# Tuning a minibinder against a Parabacteroides abortive infection protein

The target is a Parabacteroides abortive infection family protein, or possibly one domain of it: MEKLKKLIEQYKYWSKLSVFIERIEMNLAVDFSISMENTKSLLEAVGKEICKYHGKELVKRSTVQGIVKNAFSAMGYSNDHYAIQISTALGTIAQHVATIRNQIGTNSHGKTLDQLEERNNLIDEVSRDLLIDSTELTCCFLIRMFENQRIEKVLEEKKSKLEYFEAADFNEYWDDQYGEFTMAEYSYSASEILYNVDEEAFLKEYKNFKENSDDKN

The starting binder has 69 residues: SQERKQKFASALLLFLSLFVKLSRRFGFDEEGEEFLEEFAKKIIKILSHILPDEELKKAIKEIRKILKQ

Backbone model:
């Protein structure tokens, strides 16, 4: 799961997923049922975190399909056919891996036990690898979508904030009242200090200034 | 059963197709494209063991078409 490991190094918010990744990888050869259980736990952790961030509740009995669908919906993609199709396909892959292991004994007719075992072991191994890769791909996609939305919201918040240079009339007014503060060779205007130290107070005083100015005009 | 094998093959192709489309729509990097190519190779490997030759040839052609998009 190297792609997912690199991704959580890039986005430290997801560093807690490493425990599930470690359990998956440690048990691939020893006991795949543990690895398979942890793939579900990994998807659940990703889906729950996305839903938590957006304030969306998950049902108690979340299937893999339900977790993926709700994560897409929480990010605003409830009407996109991709979310429904991905969740359905991933559920089909997972169900098929579980079913292949149950079918080992049913297809013995016309072949020796050794030939049947060898073919079934190869199919089982590649099918397990595909489930792990499918899980990793889904997690990486969900995390990248989530982080891209977070970055966009942060940029929109910064853009919607009043910039210091946009309040030039207020800055001049405020500096005329309170002057300049000097520490050693460093000097700062009162408006700069207010903006950077207490932006809420800056906005409050700016609004008061604009109201009084508009009234006199 | 053959029906189950065909359902599984269809799910793998759909999964690959969806993530190729999503990768391009949302601008995933070259590392993501390499992963999808490696994933497609594993799909071909499993399908070579479960599908008849005629269906396998159709599936490989479809995979190449998906990756070319």
């Amino acid at each position: 799961m190297e792609k997912l490991k690199k991704l959580i190094e890039q986005y430290k918010y997801w560093s807690k997923l490493s425990v599930f990744i470690e359990r998956i990888e440690m048990n691939l050869a020893v006991d795949f049922s543990i690895s398979m259980e942890n793939t579900k736990s990994l998807l659940e952790a990703v889906g729950k975190e996305i839903c938590k961030y957006h304030g969306k509740e998950l049902v108690k009995r979340s299937t893999v399909q339900g977790i993926v669908k709700n994560a897409f919906s929480a990010m605003g993609y409830s009407n996109d056919h991709y979310a429904i199709q991905i969740s359905t396909a991933l559920g089909t892959i997972a169900q098929h891996v579980a079913t292949i292991r149950n079918q080992i004994g049913t297809n013995s007719h016309g072949k020796t036990l050794d030939q049947l075992e060898e073919r079934n072991n190869l199919i089982d191994e590649v099918s397990r690898d595909l489930l792990i890769d499918s899980t990793e791909l889904t997690c990486c996609f969900l995390i990248r979508m989530f982080e891209n939305q977070r970055i966009e919201k942060v940029l929109e918040e910064k853009k919607s904030k009043l910039e210091y240079f946009e309040a030039a009339d207020f800055n001049e007014y405020w500096d005329d009242q309170y002057g300049e503060f000097t520490m050693a060779e460093y000097s700062y205007s009162a408006s700069e200090i207010l903006y950077n130290v207490d932006e809420e107070a800056f906005l409050k005083e700016y609004k008061n200034f604009k109201e009084n100015s508009d009234d006199k005009n | 059963s053959q029906e189950r094998k065909q359902k599984f093959a269809s799910a793998l192709l759909l999964f690959l197709s969806l993530f190729v489309k999503l990768s391009r729509r949302f601008g995933f990097d070259e590392e993501g494209e390499e992963f999808l190519e490696e994933f497609a190779k594993k799909i071909i490997k499993i399908l070579s063991h479960i599908l008849p030759d005629e269906e396998l040839k159709k599936a490989i052609k479809e995979i190449r078409k998906i990756l070319k998009q």

The site is mostly helical. Target residues I86, I93, L130, L137 and F141 form a hydrophobic stretch, with charged D133, E136 and R144 alongside, and the binder's first two helices lie against it.

All structures and outcomes here are computed, and none has been tested experimentally. Each variant makes replacements in the template, the best binder so far, and is compared with it.

## 1. F19->Y, I50->E

Binder F19, in helix 1, contacts target I86, L137, T138 and F141, while I50, in helix 2, grazes target I123. Is predicted binding up, down or flat after these replacements?

Flat, so the template stays. Y19 keeps only target L137, while E50 hydrogen-bonds to target H96 and touches I100. A gain may be offsetting a loss.

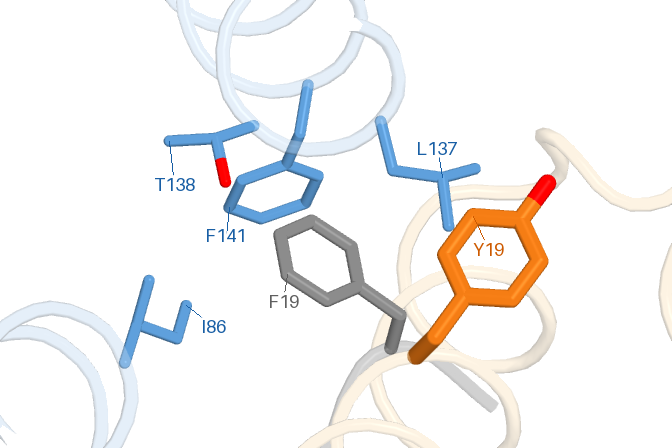
F19->Y (old side chain gray, new orange) with target I86, L137, T138 and F141 (blue). These views use one predicted model apiece and draw its polar contacts as dashes; the text goes by what most predictions agree on, which may be fewer bonds.

## 2. F19->L

Does replacing that same ring with leucine alone help or hurt predicted binding?

It hurts badly. L19 reaches target L137 and F141 but not I86 or T138, suggesting that it is too small for the pocket.

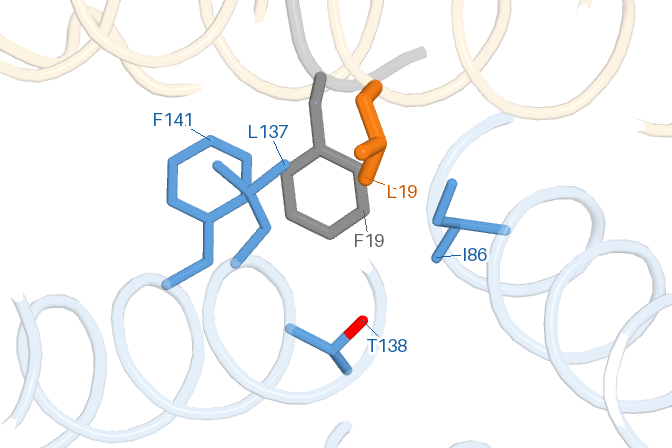
F19->L with target I86, L137, T138 and F141.

## 3. L36->R

Binder L36, in helix 2, rests against target L137. Does the arginine variant lose predicted affinity?

Yes. R36 makes no lasting contact, and binder F19 loses target I86 and T138. A charge probably suits this hydrophobic cluster poorly.

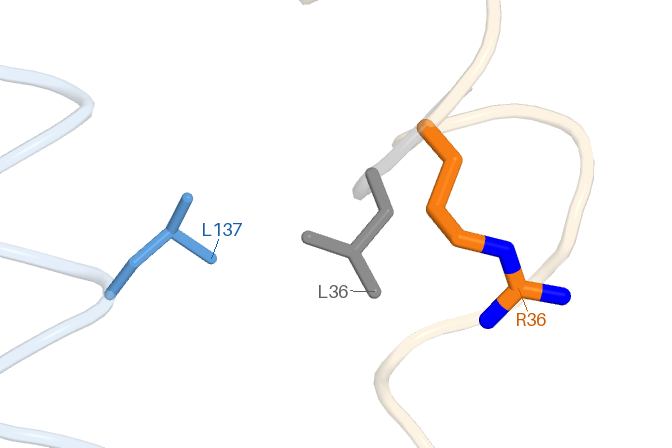
L36->R with target L137.

## 4. F19->W, F35->Y

Binder F19 fills its hydrophobic pocket, and F35, in helix 2, meets target K3, D133, E136 and L137. Which way does modelled binding move when both grow?

Far down. Y35 hydrogen-bonds to target D133 and E136, but W19 loses target I86. Tryptophan may fit poorly, though either replacement could be responsible.

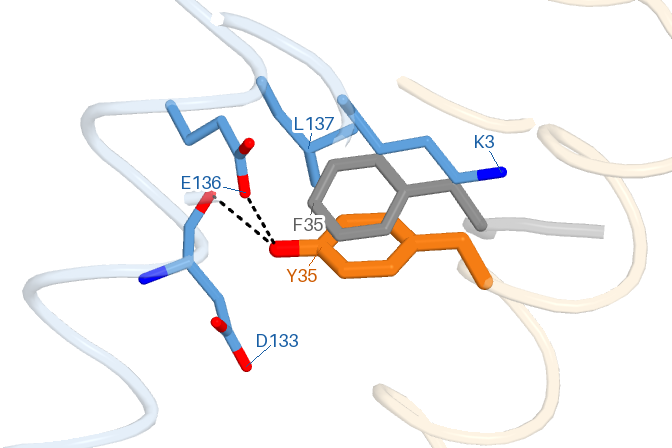
F35->Y with target K3, D133, E136 and L137.

## 5. G32->I

Binder G32, in helix 2, has no stable target contact. Is isoleucine expected to help or hurt binding?

It helps, and this variant becomes the template. I32 reaches target F141 and R144. Replacing glycine may add packing, steady the helix, or both.

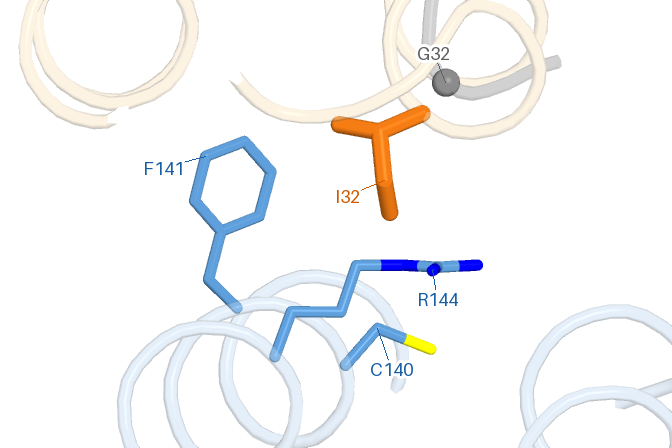
G32->I with target C140, F141 and R144.

## 6. K21->R, F35->K, L36->F, F39->Y

Binder K21, in helix 1, brushes target Y82. In helix 2, F35 and L36 share target L137, and F39 contacts target L130, D133 and S134. Does replacing all four cost predicted affinity?

It does. K35 forms salt bridges with target D133 and E136 but leaves L137, which binder F36 still touches. Y39 hydrogen-bonds to target S134, and R21 finds no steady partner. The polar contacts may not repay the lost packing.

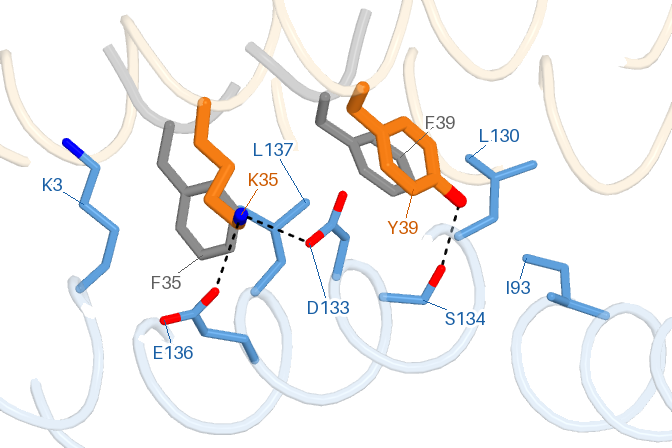
F35->K and F39->Y with target K3, I93, L130, D133, S134, E136 and L137.

## 7. R4->V, L56->Y

Binder R4, early in helix 1, touches target T99, while L56, in helix 3, is off the interface. Does predicted binding rise, fall or hold?

It rises, and both replacements join the template. V4 meets target H96 and Q103, and binder S1, K5 and F8 gain contacts. Y56 stays off the interface, making valine the likelier, though unproven, cause.

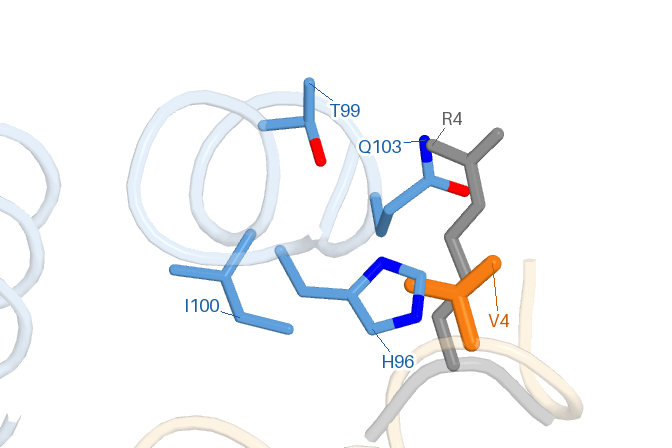
R4->V with target H96, T99, I100 and Q103.

## 8. F35->M, F39->R, K42->R, H49->N

Along binder helix 2, F35 and F39 cover target L137, F39 and K42 touch target L130, K42 pairs with target D133, and H49 meets target L122 and I123. Do these replacements help or hurt modelled binding?

They hurt greatly. M35 retains target K3 and L137, but N49 disengages. R39 and R42 form salt bridges with target D133 and D129 respectively, and both leave L130. Lost hydrophobic coverage is a plausible cause.

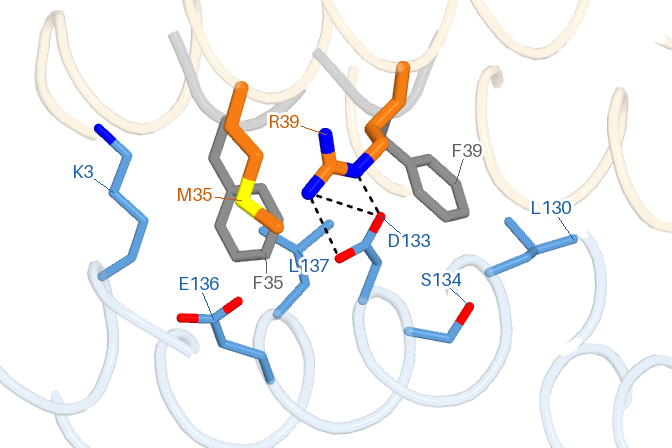
F35->M and F39->R with target K3, L130, D133, S134, E136 and L137.

## 9. K21->Q, K42->Y

Binder K21 skims target Y82, while K42 lies against target D129 and L130 and pairs with D133. Does this variant lose predicted affinity?

Yes, a great deal. Q21 contacts target Y82, and Y42 contacts target D129 and D133 without a salt bridge. That acidic patch probably prefers a positive charge, although neither replacement is tested alone.

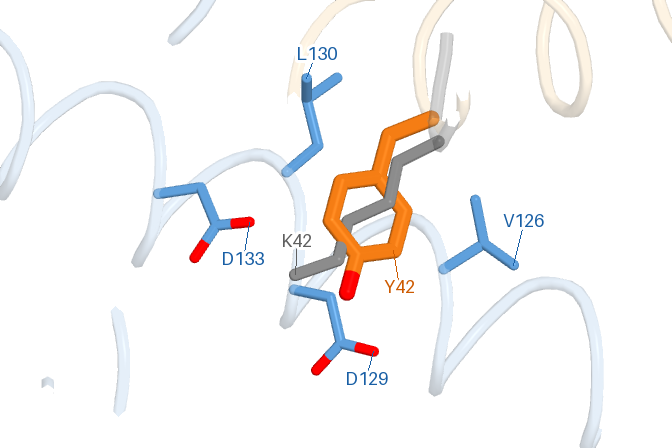
K42->Y with target V126, D129, L130 and D133.

## 10. K7->M, S23->N, D29->A, I32->A

In binder helix 1, K7 grazes target T92 and H96, and S23 grazes target F141. In helix 2, D29 forms a salt bridge with target R144, which I32 also touches. Is computed binding up, down or flat?

Up, and all four enter the template. M7 settles against target H96, N23 still grazes target F141, A29 loses the salt bridge, and A32 scarcely reaches target R144. Binder R25, F28 and E31 gain contacts. Better packing may contribute, but no single replacement can be credited.

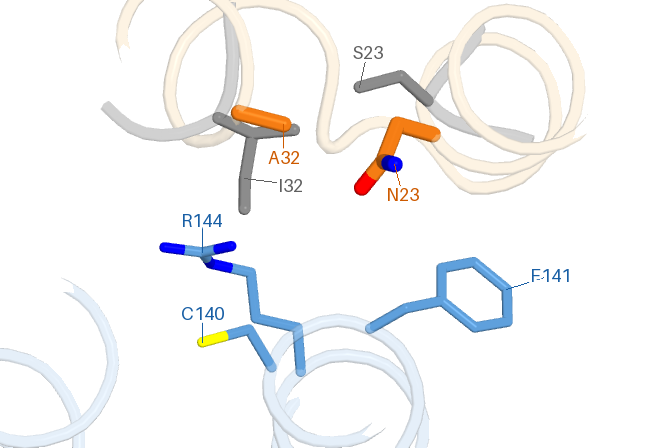
I32->A and S23->N with target C140, F141 and R144.

## 11. L12->S, L22->A

In binder helix 1, L12 contacts target I93 and L130, and L22 contacts target Y82, I86 and F141. Does shrinking both help or hurt predicted binding?

It hurts. S12 hardly reaches its partners and A22 loses target I86, probably leaving gaps in the interface.

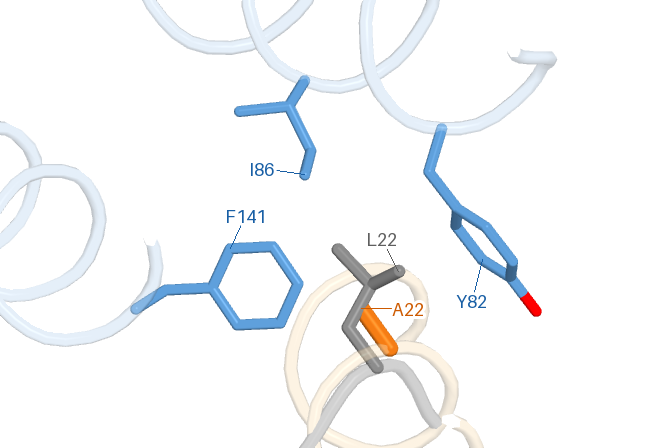
L22->A with target Y82, I86 and F141.

## 12. F8->L, L12->S

Binder F8 lies against target I93, H96 and I100, a helical turn from L12, which shares target I93. Is this variant expected to lose affinity?

Yes, by a wide margin. L8 trades target I100 for L130, and S12 again makes only faint contact. Shrinking neighbors that share a partner may compound the damage.

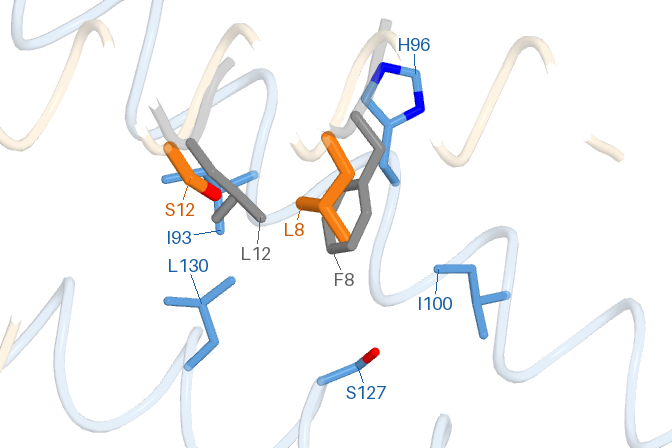
F8->L and L12->S with target I93, H96, I100, S127 and L130.

## 13. M7->E, F35->M

Binder M7 touches target H96, and F35 touches target K3, D133, E136 and L137. Where does predicted binding go?

It stays about level, and the template is unchanged. E7 shifts to target T92, while M35 keeps the ring's partners, suggesting that a flexible nonpolar side chain can serve here.

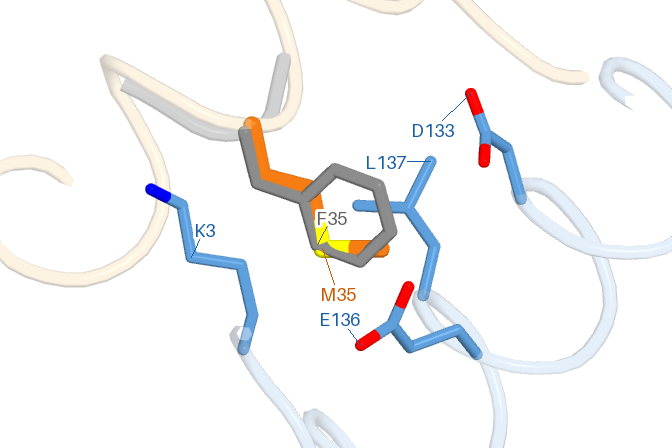
F35->M with target K3, D133, E136 and L137.

## 14. F15->L

Binder F15, midway along helix 1, contacts target A89, L90, I93, S134 and L137. Does leucine help or hurt modelled binding?

It hurts. L15 gains target I86 but loses L90, I93 and L137. The larger ring seems better able to span this groove.

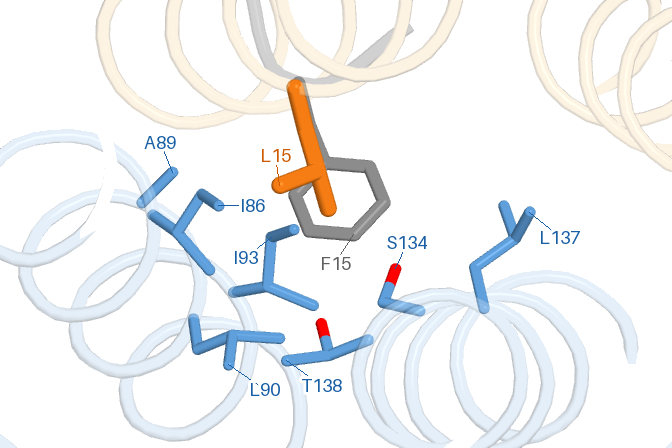
F15->L with target I86, A89, L90, I93, S134, L137 and T138.

## 15. S1->F, A11->V, F15->L, R25->Y

At the binder's tip, S1 makes a backbone hydrogen bond to target Q103. In helix 1, A11 touches target T92, F15 fills the groove, and R25 hydrogen-bonds to target Y82. Is predicted affinity lost?

Yes, heavily. F1 rests on target Q103 and V11 adds target A89 and I93, but L15 holds only target I86 and A89, and Y25 loses the hydrogen bond. Leucine's known penalty probably explains part of the drop.

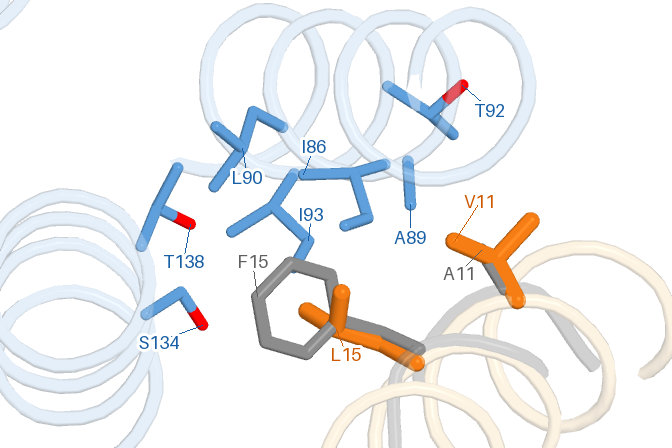
F15->L and A11->V with target I86, A89, L90, T92, I93, S134 and T138.

## What this target wants

The best design is variant 10, carrying R4->V, K7->M, S23->N, D29->A, G32->A and L56->Y relative to the start. Its interface is confidently modelled, and its predicted binding is far better than the starting binder's.

Its sequence is: SQEVKQMFASALLLFLSLFVKLNRRFGFAEEAEEFLEEFAKKIIKILSHILPDEEYKKAIKEIRKILKQ

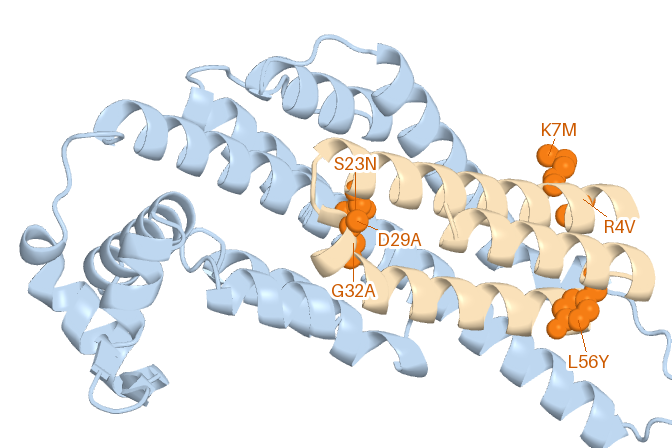
The final complex, with the target pale blue, the binder pale orange and changed side chains as orange spheres.

The predictions favor a hydrophobic stripe on binder helix 1: phenylalanine at 8, 15 and 19, and leucine at 12 and 22. The evidence is cleanest at 15 and 19, where leucine alone does worse.

On helix 2 they favor phenylalanine or methionine at 35, leucine at 36, phenylalanine at 39, and lysine at 42 beside target D133. At the edges they lean toward valine at 4, methionine at 7, and alanine or isoleucine over glycine at 32. Most of these preferences come from combined replacements.

The models argue against shrinking the core side chains or trading their nonpolar packing for extra salt bridges and hydrogen bonds.